Biochemist: The site on this PEP-CTERM protein-sorting domain-containing protein from Pseudomonadota mixes acidic and hydrophobic side chains across helices, loops and a strand. How does a nanobody cover the greasy parts while still satisfying the polar groups it takes away from water?

The target is: MLKNFIAAALLLAATFTHNANAVAVDLELQLLADVSGSINNSEYALQLQGYSSAFRSDSVVDSILDGTIGSIAVQYIEWSSSNEQSVLVDWMLIDSEASALAFADSLDAVTRAFSSATAIGSAITFGADLFASNGFESNRQVMDISGDGARNDGENTITARDAALASGVDTINGITIGDESGLADYYQNNVLGGNNPFHIHASSFEDFSTGIELKLIREITTTTVPEPASLALLGMGLLGLGGLRRRK

The starting nanobody is: EVQLLESGGGEVQPGGSLRLSCAASGFTLSKYFMSWYRQAPGKQREWVSTINRSGNTFYAESVKGRFTISRDNAKNTLYLQMSSLRAEDTAVYYCAKATLGERPILITIKHYWGQGTLVTVKP

Here is the predicted structure of the unmutated complex.
């Protein structure tokens, strides 16, 4: 009788150990921030503050906690030239307001990694390799790419995008910043991919915080293709009319 | 009818202080990203400060530590407290409400503008 309880306890411990090697989350979200030389120090600060303030937002935190599991895993990467990619905040579990604030605090402590060329294809390849061993498991691996310019260095963007999607990345979304002619079209045609991709365009880095908050909420809350009108109403609600929920 | 009405501009000596107000009507100010911009003669409009729906604030480097954006939700009014004013702060100051423009797949951030209020910092 005692031997049977010990054997069952050892099997349960082995089962729990095996299951604890992959933490289930609603979303594995990778943030890839362009820090090329065209982005001056003030613009870099706005981009970084945009990311950190989004994770302090009640709307973003509520979106995470309202998921089926109620958690996500998030990583922050800065990239520039073909050999310049750095994980500045490694994968963190966000399952509470406190863990969201901890991720925001980690972002605030980051020191800018690079300031060179725009090797978006090399950044995609670098980031795609980081999902398989991150200790998390989900139905959605999403790459979230910010940039103010088209590729001018590194791997071909379409080739890298297609390889990342083939490797198991579910969706590649974008946020584009600035007045470079054709930048939004470049992202739509070369960067975006997978299931229900979308992008947000801001004319300047001053609007990055607005754009990234909306983008994160959409990435966290839905797996279906939003019709543009439906997403606009939801996004407008979050930007202006979204006060239907009481804030706490 | 959406309206943004700025006030509180005027002349001030270097090192002085002013508080700008933006009375909003036709919408609930706290449900939107709200900003201050300024435009000096012969220059493009430049961003000054933003307050988001949660009350988090963002500042242009040139005004950080000298300007404070805030709002009074009960009065539906946005403020810009300006201190340590300099000659280069002379401009027309605009209140702005963030809005969305749309195309399929592409979401664009746009602004609705107030009429502006002039701030002059004397030499």

Structural biologist: We can compare variants to see, though the structures and binding effects are all computed rather than measured and may be mistaken. Numbering is sequential along each chain, with no antibody scheme.

Biochemist: Is the F58R variant predicted to be the better binder?

Structural biologist: No, it is predicted worse. The binder's Phe58, in CDR2, lies against target Gln49, Ser53 and Ser209, while the arginine variant has no reliable placement. A flexible, charged chain may be a poor substitute for a flat ring on these helices. The start remains the running best.

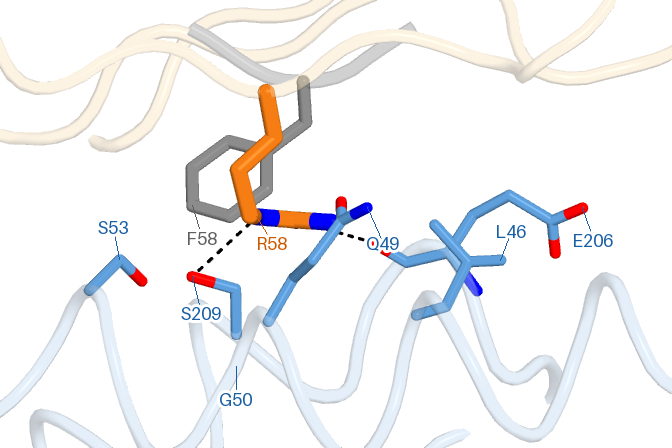
F58R near target Gln49, Ser53 and Ser209, with the old side chain gray, the new one orange and target residues blue. Here and below, any dashes link polar atoms that lie close in one sampled model; the text follows the consensus of the predictions, so the two can differ.

Biochemist: Gain, loss or no change from Y59R?

Structural biologist: A predicted loss, so tyrosine stays. Tyr59 in CDR2 only grazes target Leu46, and the variant cannot be positioned with confidence. So faint a contact doesn't explain the result.

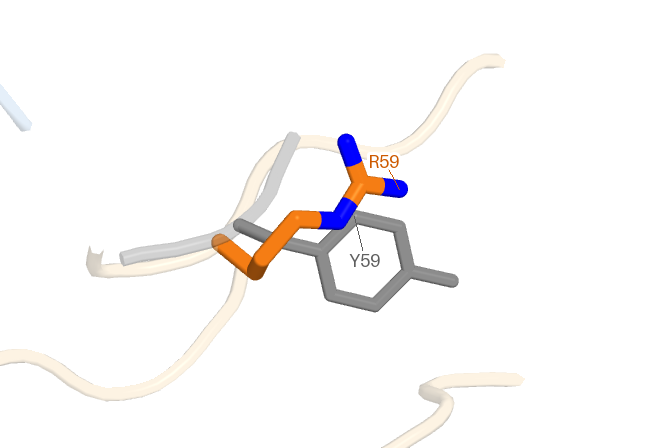
Y59R, with no target residue close enough to be drawn.

Biochemist: Suppose R53V were present. Would this become a poorer binder?

Structural biologist: No, it is predicted about as good as before. Arg53 in CDR2 forms a salt bridge with target Glu213, hydrogen-bonds to the Leu238 backbone and rests against Leu238 and Leu239. Valine merely brushes target Ser59 and Glu213. Contacts elsewhere are both lost and gained, and new ones, such as binder Ser54 against target Ser57, may compensate. Arginine stays.

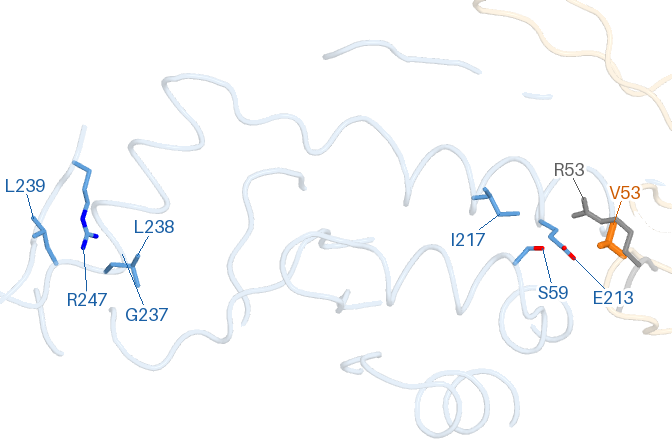
R53V near target Ser59, Glu213, Leu238 and Leu239.

Biochemist: Does binding survive K31D intact?

Structural biologist: Yes, and it is predicted to improve. Lys31 in CDR1 skims the target from Leu238 to Leu241, whereas aspartate has no persistent contact. Elsewhere, binder Ile107 trades target Leu214 for Phe198. The charge reversal might matter, but the contacts offer no clear cause. K31D joins the running best.

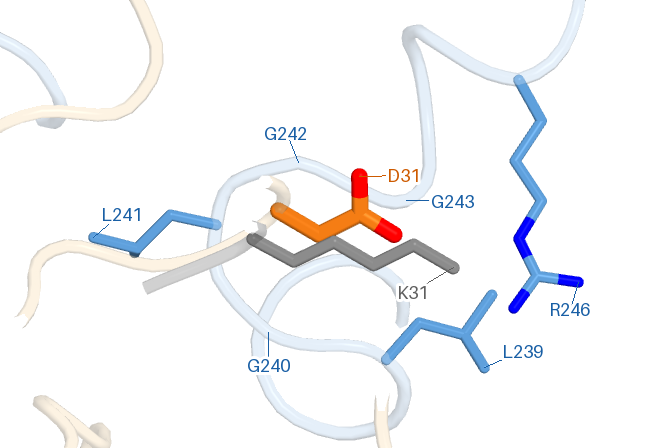
K31D near target Leu239, Gly240, Leu241 and Arg246.

Biochemist: Is complex formation favoured or disfavoured by H111A?

Structural biologist: Strongly disfavoured in the prediction. His111 in CDR3 hydrogen-bonds to target Asp207. Alanine's methyl group cannot do that, and the variant finds no dependable pose. The carboxylate plausibly needs its polar partner, and histidine is kept.

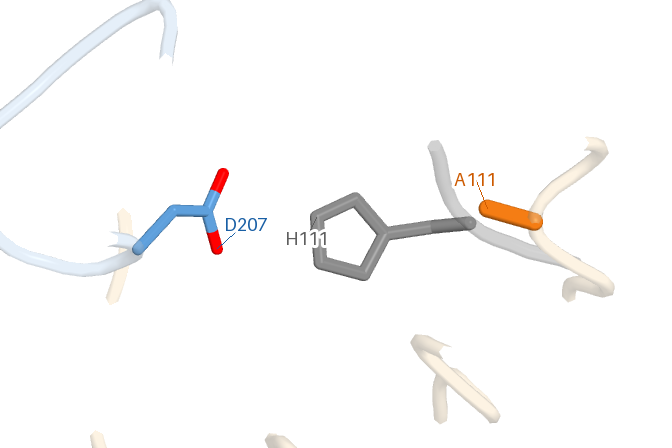
H111A laid onto the earlier design's pose, beside target Asp207.

Biochemist: If the running best acquires N52L, which way would binding move?

Structural biologist: Sharply downward, the prediction says. Asn52 in CDR2 lightly touches target Ser53 and Glu213, and with leucine the docking becomes uncertain. A larger, nonpolar group may fit badly among those polar neighbours. Asparagine stays.

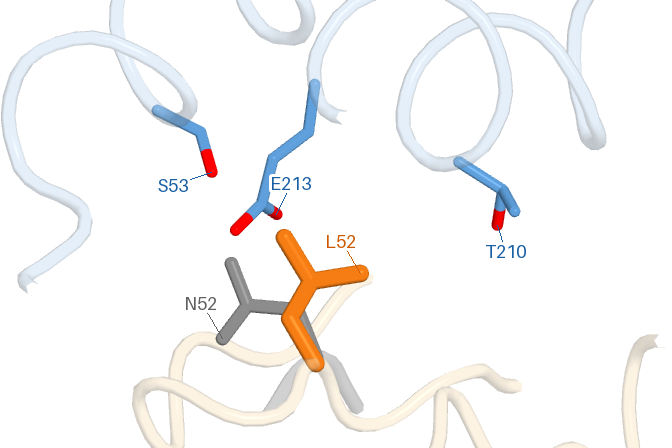
N52L near target Ser53, Thr210 and Glu213.

Biochemist: Is the Y32N variant predicted to bind better?

Structural biologist: No, it is predicted comparable. At this step neither tyrosine nor asparagine holds a steady target contact from this CDR1 position, which fits the flat result. The mutation is not carried forward.

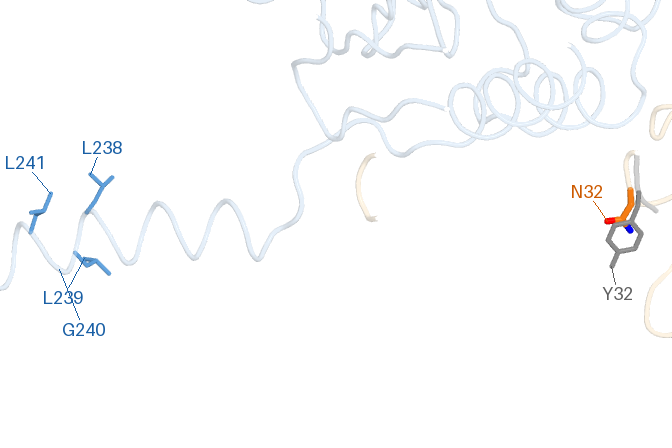
Y32N near target Leu238, Leu239, Gly240 and Leu241.

Biochemist: Does L100M bring a gain, a loss or no change?

Structural biologist: A computed loss. Leu100 in CDR3 sits against target Leu214, and so does methionine, so the contacts don't separate them. Perhaps the branched, less flexible leucine gives up less freedom on settling there. It remains in the running best.

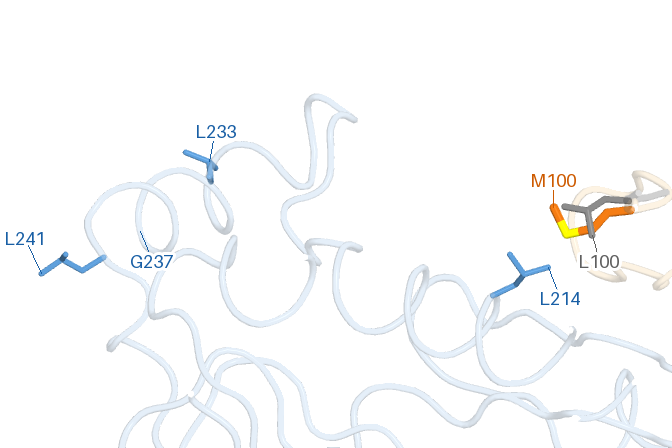
L100M near target Leu214, Leu233, Gly237 and Leu241.

Biochemist: Suppose the nanobody carries I109F. Would it bind more poorly?

Structural biologist: Yes, far more poorly, by prediction. Ile109 in CDR3 nestles among target Ile200, Asp207, Thr210 and Gly211, while its backbone hydrogen-bonds to that of target His201. The variant has no trustworthy pose. The ring is probably too bulky for this space between strand and helix, and isoleucine stays.

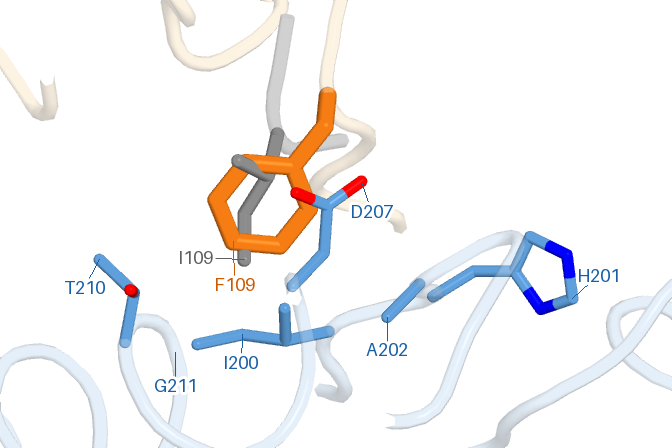
I109F near target Ile200, His201, Asp207, Thr210 and Gly211.

Biochemist: Does binding come through I105N intact?

Structural biologist: Yes, and it is predicted to improve greatly. Ile105 in CDR3 leans on target Gln188 and pairs backbone to backbone with target His199. Asn105 keeps that pairing, and its backbone now hydrogen-bonds to Gln188. Binder Ile107 also returns from target Phe198 to Leu214. Since the new bond uses the main chain, asparagine may help by letting the loop settle differently. I105N joins K31D in the running best.

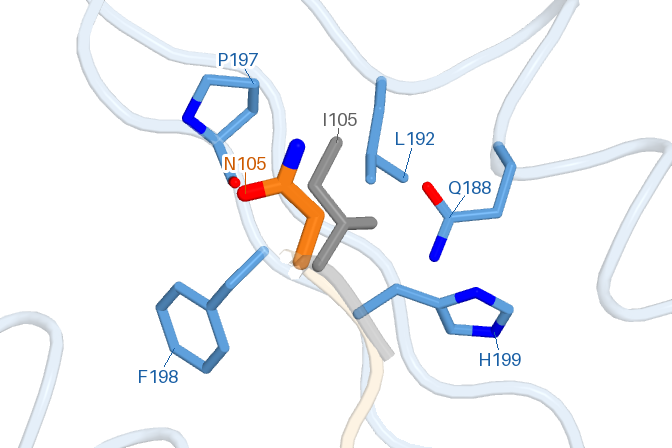
I105N near target Gln188, Phe198 and His199.

Biochemist: Does R53H favour or disfavour the complex?

Structural biologist: It is predicted to disfavour it heavily. Binder Arg53's salt bridge to target Glu213 gives way to histidine packing and hydrogen bonding with Ser59 and Glu213, and binder Ile107 loses target Leu214. Valine also lacks the bridge yet is tolerated in the starting design, so that loss alone is an incomplete explanation. Histidine's shape or the intervening mutations may matter. Arginine is retained.

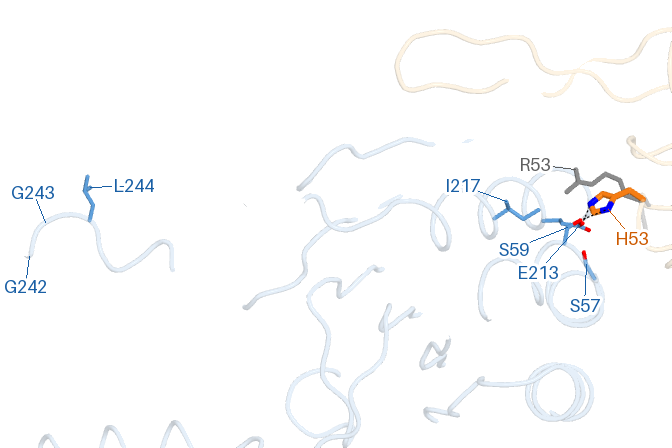
R53H near target Ser57, Ser59, Glu213 and Ile217.

Biochemist: With T108L added to the running best, where would binding go?

Structural biologist: Downward, as modelled. Thr108 in CDR3 scarcely reaches target His201, while leucine packs against it, so the contacts don't account for the decline. Threonine's beta branching may support the extended backbone that its neighbours use to pair with the target strand. Threonine stays.

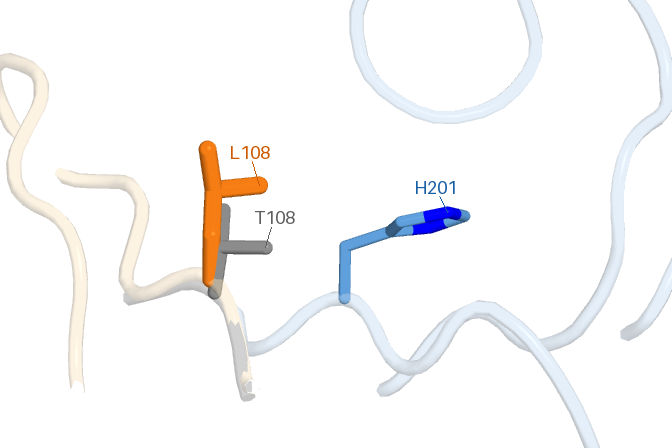
T108L beside target His201.

Biochemist: Is S54L predicted to make a better binder?

Structural biologist: No, a far worse one is predicted. Ser54 in CDR2 hydrogen-bonds to target Ser57 and the backbone of Asp58. Leucine leaves the complex without a convincing arrangement, probably because it removes the hydroxyl and puts bulk against a polar surface. Serine is kept.

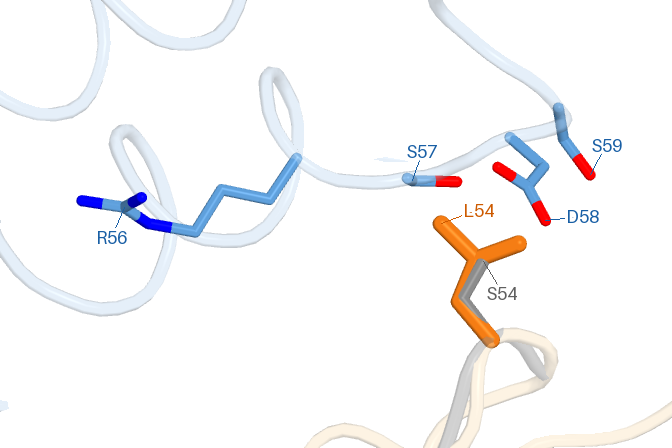
S54L laid onto the earlier design's pose, near target Arg56, Ser57, Asp58 and Ser59.

Biochemist: Gain, loss or no change from N56I?

Structural biologist: A predicted gain. Asn56 in CDR2 makes only glancing contact with target Ser53 and Arg56, whereas isoleucine packs against both. Binder Leu100 also picks up target Leu238. Even polar residues offer carbon surface, such as arginine's long stem, which may be what suits isoleucine. N56I enters the running best.

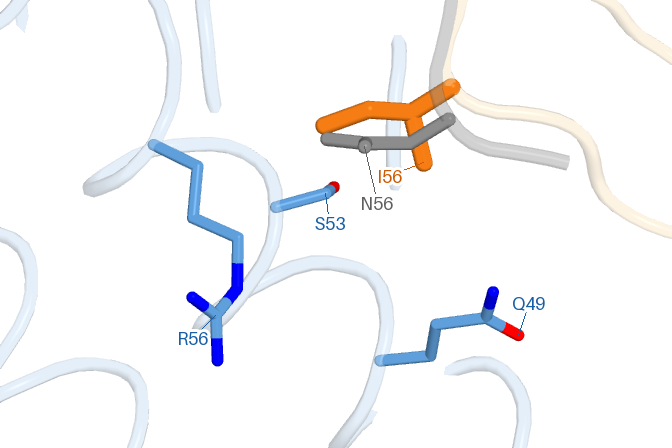
N56I near target Gln49, Ser53 and Arg56.

Biochemist: Suppose F58R were present in this running best. Would the binder be poorer?

Structural biologist: Yes, it is predicted far poorer. Binder Phe58's packing against target Gln49 and Ser209 is replaced by an arginine hydrogen bond to target Ser53. The pose shifts, and binder Ser54 gains a hydrogen bond to target Ser57. These bonds apparently don't repay the loss of the ring, which is preferred in both backgrounds and stays.

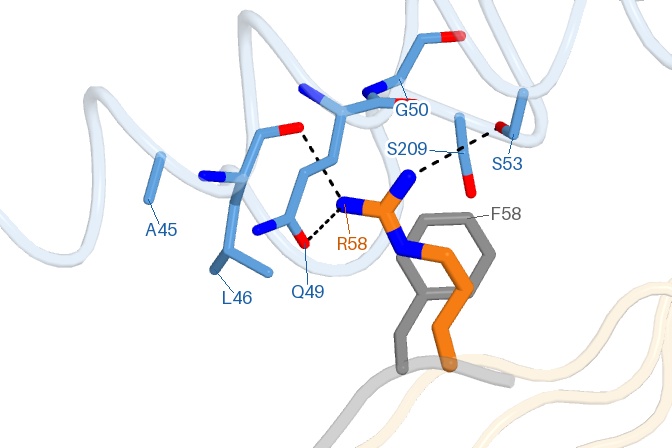
F58R near target Leu46, Gln49, Ser53 and Ser209.

Biochemist: Does binding survive N52F intact?

Structural biologist: No, it is predicted to weaken severely. Binder Asn52 still just brushes target Ser53 and Glu213, and the phenylalanine variant cannot be placed reliably. Together with leucine, this suggests that large hydrophobic groups either crowd the spot or disturb CDR2's shape. Asparagine remains.

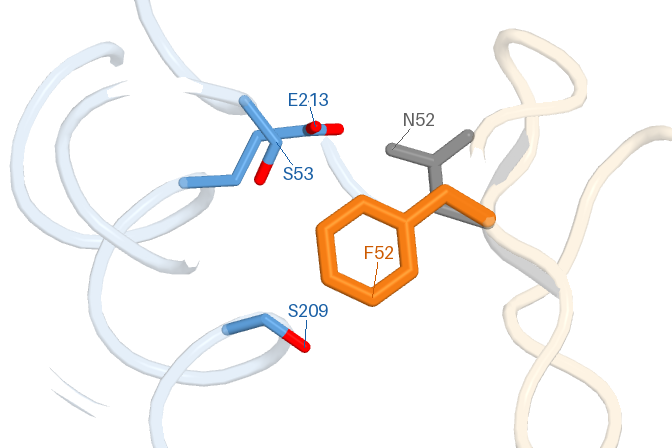
N52F laid onto the earlier design's pose, near target Ser53, Ser209 and Glu213.

Biochemist: Is complex formation favoured or disfavoured by F33N?

Structural biologist: Greatly disfavoured, as computed. Phe33 in CDR1 spans target Ser209, Thr210 and Glu213, while asparagine packs and hydrogen-bonds only with Thr210. Binder Leu100, Ile107 and Ile109 also lose target Leu238, Leu214 and Gly211, respectively. The ring seems both to cover the helix and to help seat CDR3. Phenylalanine stays.

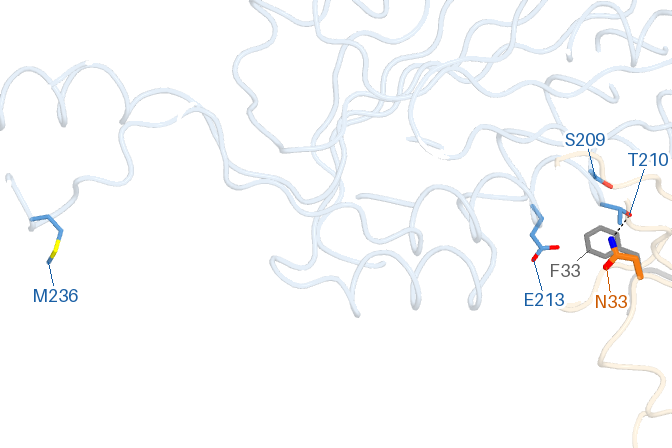
F33N near target Ser209, Thr210, Glu213 and Met236.

Biochemist: Which design ranks best overall?

Structural biologist: The one carrying K31D, I105N and N56I. It is predicted to bind far better than the start, and its interface is modelled with confidence.

Its sequence is: EVQLLESGGGEVQPGGSLRLSCAASGFTLSDYFMSWYRQAPGKQREWVSTINRSGITFYAESVKGRFTISRDNAKNTLYLQMSSLRAEDTAVYYCAKATLGERPNLITIKHYWGQGTLVTVKP

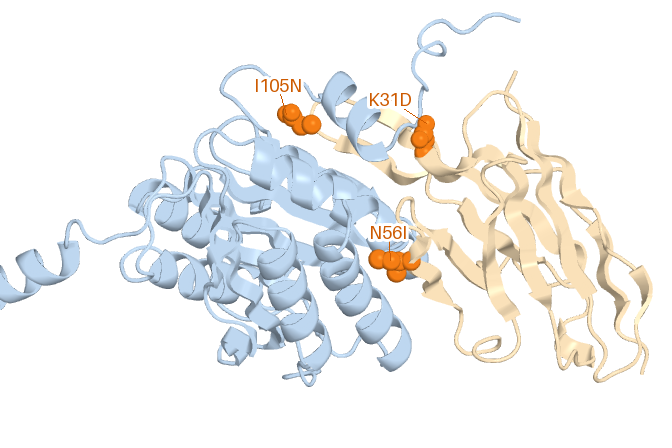
The whole final complex, with the target pale blue, the binder pale orange and the side chains changed by K31D, I105N and N56I as orange spheres.

Biochemist: So what does this target want from a binder?

Structural biologist: The predictions favour a CDR3 whose Asn105, Ile107 and Ile109 pair their backbones with target His199 and His201. They prefer asparagine to isoleucine beside target Gln188, branched aliphatic side chains at binder positions 100 and 109, and His111 as a partner for target Asp207.

On the helices, they favour the binder's aromatic Phe33 and Phe58, with Ile56 against target Ser53 and Arg56. Binder Arg53 pairs with target Glu213, although valine is tolerated there in the starting design. Framework Trp47 covers target Leu46 and Glu206, but no step tests it. Binder Tyr32 hydrogen-bonds to the target loop around Gly237 in the final model, though that loop's contact with it comes and goes.

The predictions also prefer aspartate to lysine at binder position 31, and small polar residues at 52, 54 and 108. They argue against hydrophobic bulk at those three positions, phenylalanine at 109, methionine at 100, histidine at 53, arginine at 58 or 59, and trading a well-packed ring for a hydrogen bond.